A tryptophan on a strand of steroid Delta-isomerase from Pseudomonas putida offers a broad aromatic face to an approaching protein. Around it lie nonpolar side chains, a polar turn and two glutamates. Its partner here is a helical minibinder of 94 residues. All structures and binding outcomes are computed, and none is measured.

Target: MNLPTAQEVQGLMARYIELVDVGDIEAIVQMYADDATVEDPFGQPPIHGREQIAAFYRQGLGGGKVRACLTGPVRASHNGCGAMPFRVEMVWNGQPCALDVIDVMRFDEHGRIQTMQAYWSEVNLSVREPQ

Starting binder: MEEFDEENASPLHEALAKVIIKKLVKQLAKSKHKEIKEIAKELKELFKGDVSSKKYLRMFKVVMKFSDKSAFDLLSMSPEEQLKALKEMLKIAQ

This is the structural model for those sequences.
């Protein structure tokens, strides 16, 4: 694939969310360029390269208890970039938790994710207290 | 909770610990037990400042020593256990 069109960016980013939802870490990593960077959350030092990216997703998704879905349409540019709102749901510390995120991605000329920036902080987390 | 190494904890786990600890301390600040209430209120004030995400994870680990399944189990424990956990958290937060 060349640099993705805006429609292709929409499809790729929706596919990424589907892979996060099912926890297919190998497939997620294959969406990234070999030298890609991830800033998650944005403002933290980036991780670099598929090895570090794989470790990151194993740490986050390896338990198999994470669900993800888009909460609005993927916004895509004409220059191989996109931004999307989505929600991640998990159980942690015995509590239902949710995170609202915006991912911003830039794709390379091979249709792989070159940079990913996830916008969130604790203000976007909800933790359901037991009653 | 021993699976969460302080130096290798993910940003998500640190953020979750922060949210849980803040909620837990907020509830303990409503305690009828005077000393529990006062220490919890002191922690609430410290949390307005520059308490690092790593410190929240350390406080979370302390709470899990008293809890069986959830950090929120502390709310159902004896005042003595609640007070001990709060004092340890205060040492970390300072």
């Amino acid at each position: 694939m060349n640099l993705p069109t805006a429609q292709e960016v929409q499809g790729l980013m929706a596919r990424y969310i589907e892979l996060v939802d099912v926890g297919d870490i190998e497939a997620i990593v294959q969406m990234y360029a070999d030298d890609a960077t991830v800033e998650d959350p944005f403002g933290q030092p980036p991780i670099h390269g598929r090895e570090q990216i794989a470790a990151f997703y194993r740490q986050g998704l390896g338990g198999g208890k994470v669900r993800a879905c888009l909460t609005g349409p993927v916004r895509a540019s004409h220059n191989g970039c996109g931004a999307m709102p989505f929600r991640v749901e998990m159980v942690w510390n015995g509590q239902p938790c949710a995170l609202d995120v915006i991912d911003v991605m830039r794709f390379d000329e091979h249709g792989r994710i070159q940079t990913m920036q996830a916008y969130w902080s604790e203000v976007n987390l909800s933790v359901r207290e037991p009653q | 909770m021993e699976e969460f190494d302080e130096e290798n904890a993910s940003p998500l786990h640190e953020a979750l610990a922060k949210v849980i600890i803040k909620k837990l301390v907020k509830q303990l600040a409503k305690s009828k037990h005077k000393e529990i209430k006062e220490i919890a209120k002191e922690l609430k004030e410290l949390f307005k400042g520059d308490v690092s995400s790593k410190k929240y994870l350390r406080m979370f680990k302390v709470v899990m020593k008293f809890s069986d399944k959830s950090a929120f189990d502390l709310l159902s424990m004896s005042p003595e256990e609640q007070l001990k956990a709060l004092k340890e958290m205060l040492k970390i937060a300072q």

Target residues take three-letter names, so that tryptophan is Trp92, while binder residues are spelled out. Each design modifies the best so far, called the working design.

## Design 1: Position 72

Phenylalanine 72 to asparagine removes a fourth-helix ring that rests against Gln95, Glu129 and Pro130. Predicted affinity falls, and the substitution is dropped. Asparagine hydrogen-bonds to Glu129, which probably cannot repay the lost packing.

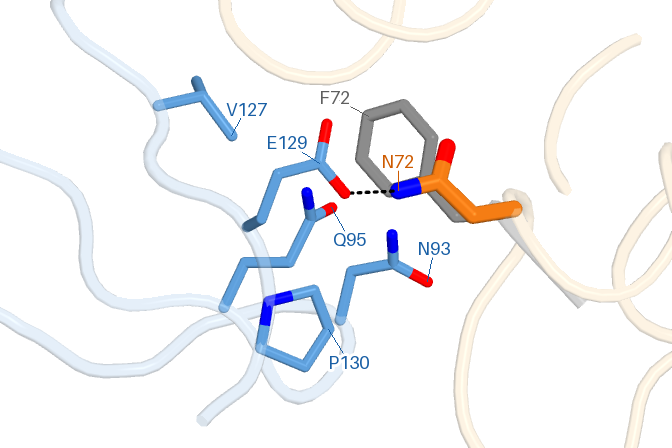
Phenylalanine 72 (gray, old) to asparagine (orange, new), with the target's Gln95, Glu129 and Pro130 in blue. Throughout, dashed lines are the polar contacts of just the one model drawn; only those that persist from model to model count as bonds in the text.

## Design 2: Three aromatic rings

Valine 19 to tyrosine, isoleucine 20 to phenylalanine and methionine 64 to tyrosine come together. In the first helix, the valine touches Leu125 and Val127, and the isoleucine Trp92, Asn93 and Val127; the methionine grazes Asn93. Engineered into the working design, they loosen predicted binding and are discarded. Phenylalanine 20 adds Gln95 and Cys97, but leucine 12 loses Trp120, suggesting that the bulk shifts the helix.

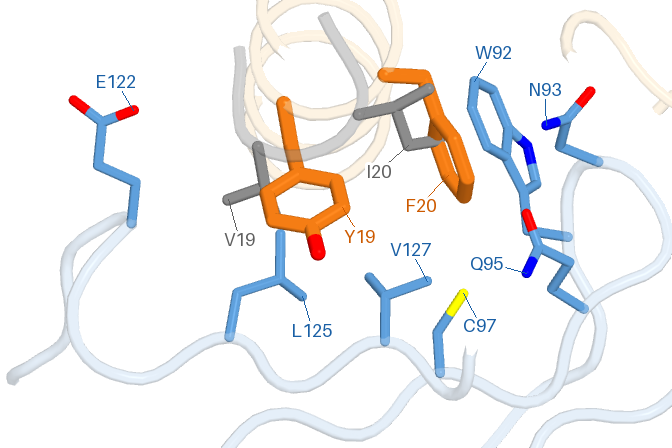
Isoleucine 20 to phenylalanine and valine 19 to tyrosine, near Trp92, Leu125 and Val127.

## Design 3: Positions 8, 16 and 72

Asparagine 8 to tyrosine alters a loop residue whose backbone bonds to Gln59. With it come leucine 16 to asparagine, where the first helix meets Trp92, Cys97 and Leu125, and phenylalanine 72 to leucine. Incorporating them is predicted to reduce affinity sharply, and none is kept. The binder can no longer be placed reliably. A polar amide in the nonpolar seat at 16 is a plausible but unisolated cause.

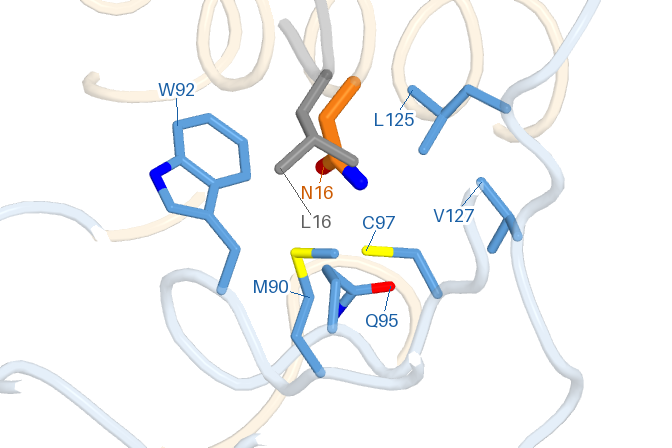
Leucine 16 to asparagine, with Trp92, Cys97 and Leu125.

## Design 4: Positions 13 and 71

Histidine 13 to glutamate changes a first-helix neighbor of Trp92, and alanine 71 to proline a fourth-helix residue whose backbone bonds to Asn93. When both are introduced, modelled binding improves, giving a new working design. Glutamate still lies against Trp92, while proline trades the hydrogen bond for packing on Gln95. Its ring may also steady the start of its helix, though either substitution could be responsible.

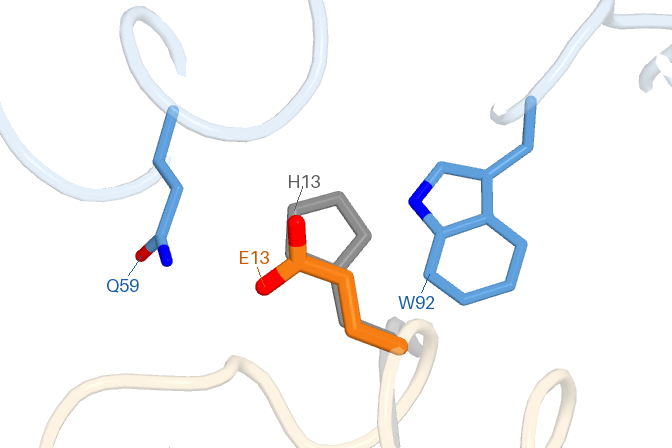
Histidine 13 to glutamate, with Gln59 and Trp92.

## Design 5: An isomer at 16

Leucine 16 to isoleucine moves a branch in the side chain facing Trp92, Cys97 and Leu125. Computed affinity goes down, so leucine stays. All three contacts survive, but leucine 12 loses Met90 and isoleucine 20 loses Trp92. Branching nearer the backbone may disturb how the helix sits.

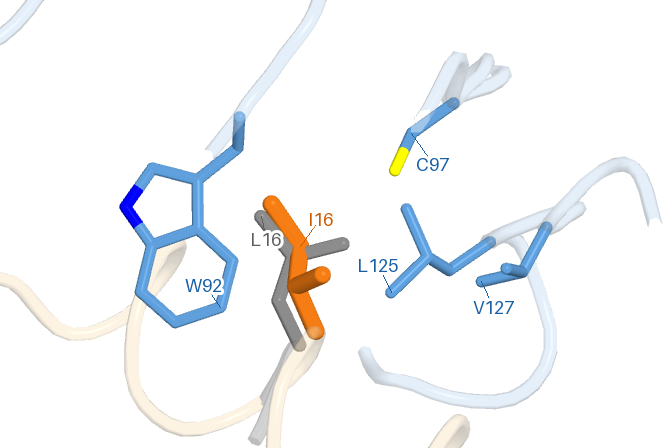
Leucine 16 to isoleucine, among Trp92, Cys97 and Leu125.

## Design 6: Positions 27, 33 and 45

The substitutions are glutamine 27 to leucine, histidine 33 to phenylalanine and glutamate 45 to lysine. The glutamine skims Glu129, and the others have no lasting target contact. Built into the working design, they preserve predicted binding and are not adopted. The new side chains remain just as peripheral, which probably explains the result.

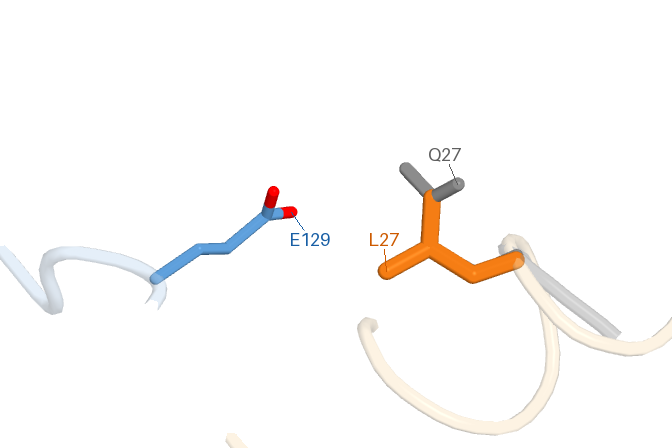
Glutamine 27 to leucine, near Glu129.

## Design 7: Positions 23, 27 and 60

Lysine 23 to alanine removes a first-helix side chain that touches Val127 and forms a salt bridge with Glu129. It accompanies glutamine 27 to leucine and phenylalanine 60 to methionine, where the third helix meets Trp92 and Asn93. Incorporating the three is expected to boost affinity, and they enter the working design. Alanine still touches Glu129, methionine keeps both partners, and valine 19 gains Leu125. Less bulk may allow closer seating, but the contributions cannot be separated.

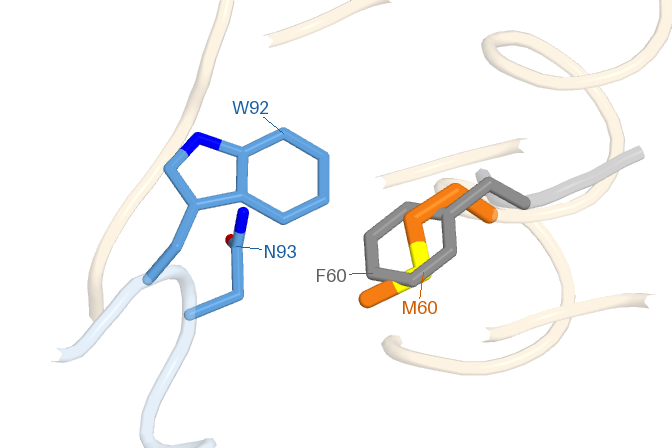
Phenylalanine 60 to methionine, with Trp92 and Asn93.

## Design 8: Positions 11, 60 and 71

Proline 11 to tyrosine alters the first helix beside Pro41 and Gln44, while methionine 60 to tryptophan and proline 71 to serine revisit the contacts with Trp92, Asn93 and Gln95. When they are introduced, predicted binding declines, and they are set aside. Tyrosine reaches Trp120, but serine scarcely meets Gln95 and leucine 12 leaves Met90. Lost proline rigidity or added bulk could be responsible.

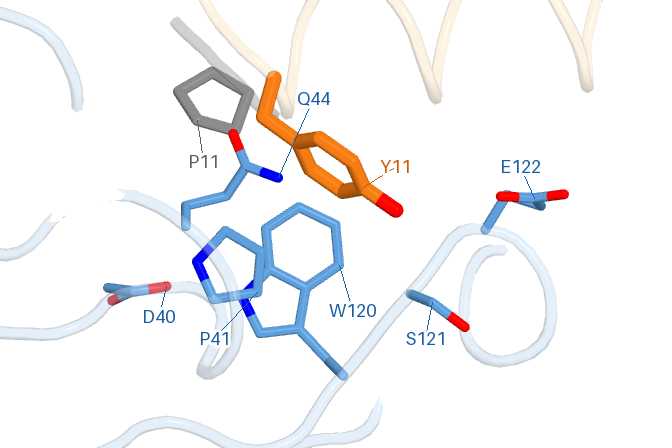
Proline 11 to tyrosine, with Pro41, Gln44 and Trp120.

## Design 9: Positions 2, 10 and 16

Glutamate 2 to asparagine and serine 10 to threonine change loop residues that respectively touch Asn93 and graze Gln59; leucine 16 to isoleucine joins them. Predicted affinity drops, and the working design stands. The backbone of asparagine 2 bonds to Asn93, but isoleucine 16 misses Cys97. Its earlier showing alone makes isoleucine the likeliest cause.

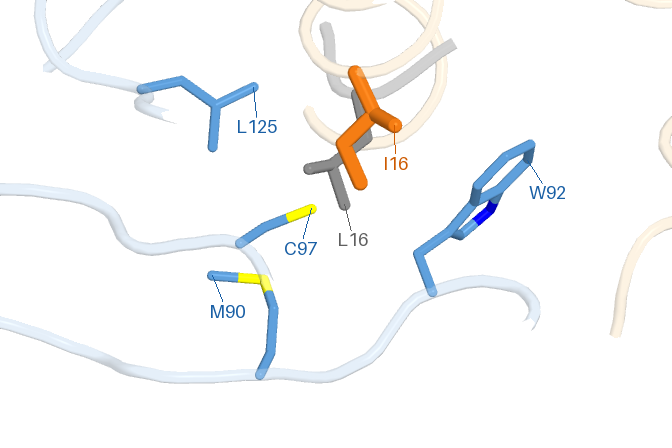
Leucine 16 to isoleucine, with Met90, Trp92, Cys97 and Leu125.

## Design 10: Positions 2 and 72

Glutamate 2 to asparagine, beside Asn93, is paired with phenylalanine 72 to leucine, against Gln95, Glu129 and Pro130. Engineered in together, they preserve modelled binding and are not retained. Leucine loses Pro130 but keeps the other two, suggesting that an aliphatic side chain can serve here.

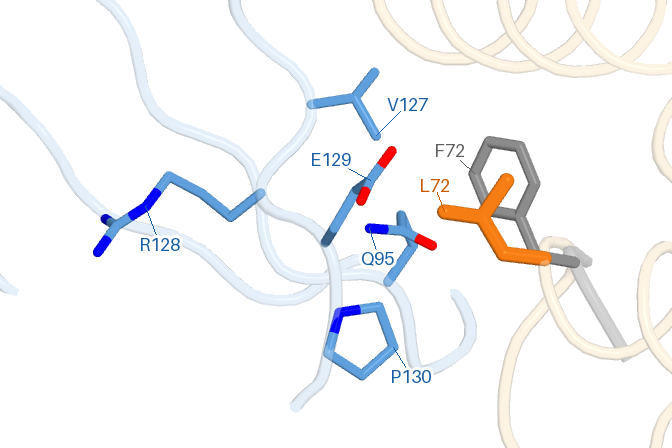
Phenylalanine 72 to leucine, with Gln95, Glu129 and Pro130.

## Design 11: Positions 3, 12 and 20

This design changes glutamate 3 to tyrosine, leucine 12 to phenylalanine and isoleucine 20 to tryptophan. The glutamate brushes Asn93, the leucine meets Met90 and Trp120, and the isoleucine meets Trp92, Gln95 and Val127. Incorporating the rings reduces computed affinity, so they are dropped. Tyrosine and phenylalanine both reach Trp92, but position 20 loses it and leucine 16 leaves Cys97. The helix face is probably overfilled.

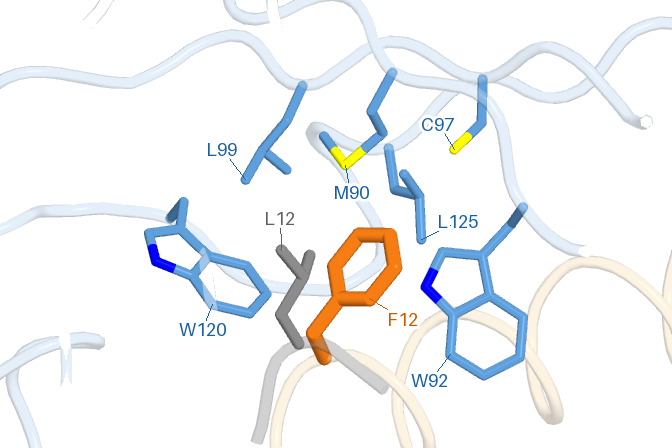
Leucine 12 to phenylalanine, with Met90, Trp92, Trp120 and Leu125.

## Design 12: Positions 2, 13 and 17

Glutamate 2 to tryptophan changes a contact with Asn93, while glutamate 13 to isoleucine and alanine 17 to phenylalanine change two with Trp92. When they are introduced, predicted binding declines steeply, and none is carried forward. Both new rings meet Trp92, but isoleucine hardly does, and phenylalanine 4 loses Trp92 and Asn93. The rings may compete for limited room.

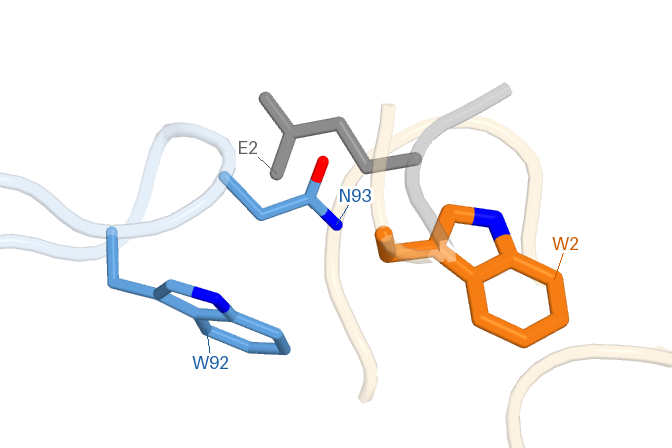
Glutamate 2 to tryptophan near Trp92 and Asn93, with the old binder laid onto the new pose.

## Design 13: Position 64

Methionine 64 to serine shortens a third-helix side chain resting on Asn93. Predicted affinity is flat, and methionine stays. Serine hardly reaches Asn93, but glutamate 3 gains a hydrogen bond to that residue's backbone, perhaps compensating.

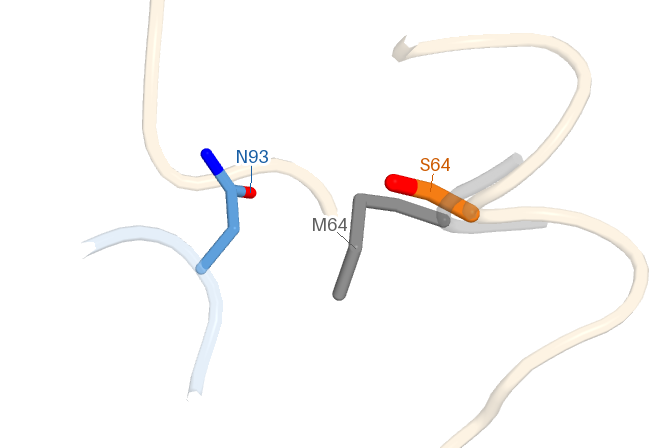
Methionine 64 to serine, beside Asn93.

## Design 14: A ring at 16

Leucine 16 to phenylalanine enlarges the residue among Trp92, Cys97 and Leu125. Placed in the working design, it loosens predicted binding and is rejected. The ring keeps those partners and adds Met90, while methionine 60 loses Asn93. The contacts do not readily explain the decline; leucine's shape may simply fit better.

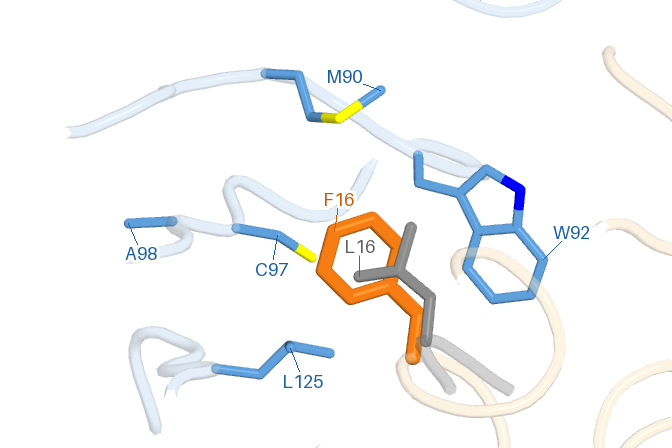
Leucine 16 to phenylalanine, with Met90, Trp92, Cys97 and Leu125.

## Design 15: Position 18

Lysine 18 to alanine removes a salt bridge from the first helix to Glu122. Incorporating it is not expected to alter affinity, and lysine remains. In the variant, lysine 22, one turn along, pairs with Glu122 and may stand in.

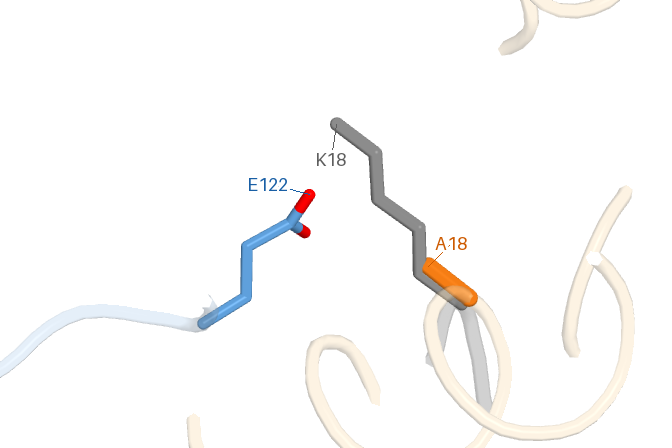
Lysine 18 to alanine, beside Glu122.

## Design 16: Positions 60, 69 and 72

Methionine 60 to valine shortens a partner of Trp92 and Asn93, lysine 69 to glutamate reverses a loop charge skirting Asn93 and Gly94, and phenylalanine 72 to leucine returns. When they are introduced, computed binding holds steady, leaving the working design unchanged. Valine keeps only Trp92. Leucine retains the ring's partners and adds Val127 and a backbone hydrogen bond to Gln95, possibly offsetting losses elsewhere.

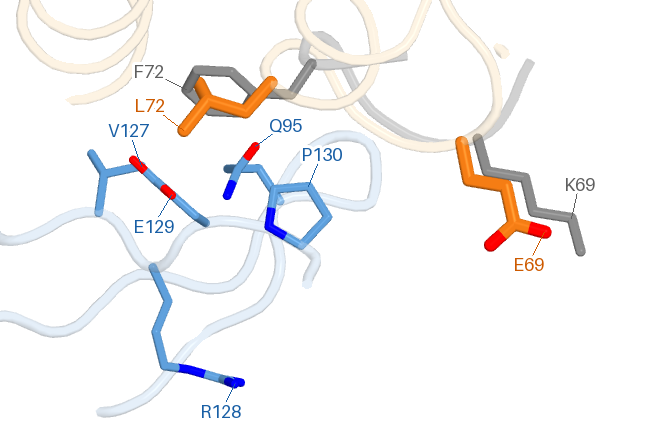
Phenylalanine 72 to leucine and lysine 69 to glutamate, with Gln95, Val127, Glu129 and Pro130.

## Design 17: Position 70

Serine 70 to glycine removes a loop side chain lying against Gly94. Predicted affinity rises slightly, and glycine joins the working design. It only brushes Asn93 and Gly94, so contacts do not explain the gain; backbone freedom might.

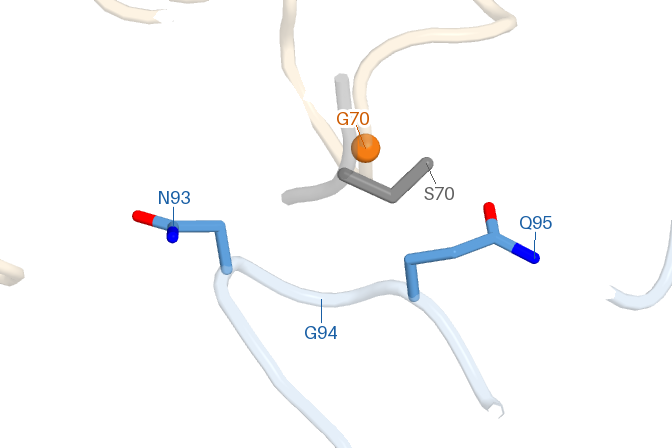
Serine 70 to glycine, with Asn93, Gly94 and Gln95.

## Design 18: Position 88

Glutamate 88 to leucine changes a fifth-helix residue with no persistent target contact. Engineered into the working design, it preserves predicted binding and is not kept. Leucine likewise lies away from the interface, the likely reason.

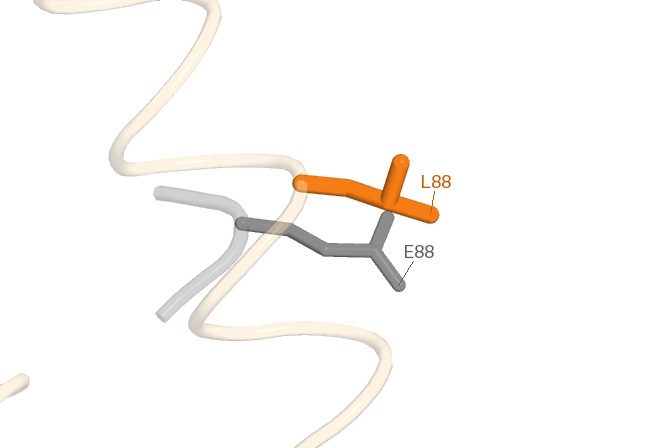
Glutamate 88 to leucine, with no target residue close enough to draw.

## What the site favors

Design 17 is the best overall, with a confidently modelled interface and predicted binding far better than at the start. It carries histidine 13 to glutamate, lysine 23 to alanine, glutamine 27 to leucine, phenylalanine 60 to methionine, serine 70 to glycine and alanine 71 to proline.

Final binder: MEEFDEENASPLEEALAKVIIKALVKLLAKSKHKEIKEIAKELKELFKGDVSSKKYLRMMKVVMKFSDKGPFDLLSMSPEEQLKALKEMLKIAQ

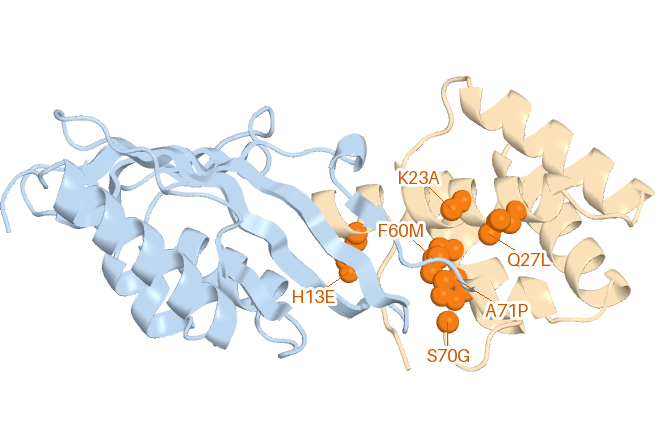
The final complex, with the target pale blue, the binder pale orange and side chains that differ from the start as orange spheres.

The predictions favor a first helix that lays medium-sized aliphatic side chains across the target's strands: leucine 12 on Met90 and Trp120, leucine 16 among Trp92, Cys97 and Leu125, and valine 19 and isoleucine 20 over Val127. The evidence is clearest at 16, where isoleucine and phenylalanine each fall short of leucine. Phenylalanine 4, glutamate 13, alanine 17 and methionine 60 help enclose Trp92.

At the edge, the predictions favor glycine at 70, slightly, and a nonpolar side chain at 72, either phenylalanine or leucine. Alanine 23 and proline 71 are supported only in combination with other substitutions, while the salt bridge at 18 and the long side chain at 64 appear replaceable. The changes to avoid are asparagine at 72, departures from leucine at 16, and several new aromatic rings crowded around Trp92, which can add contacts while lowering predicted affinity.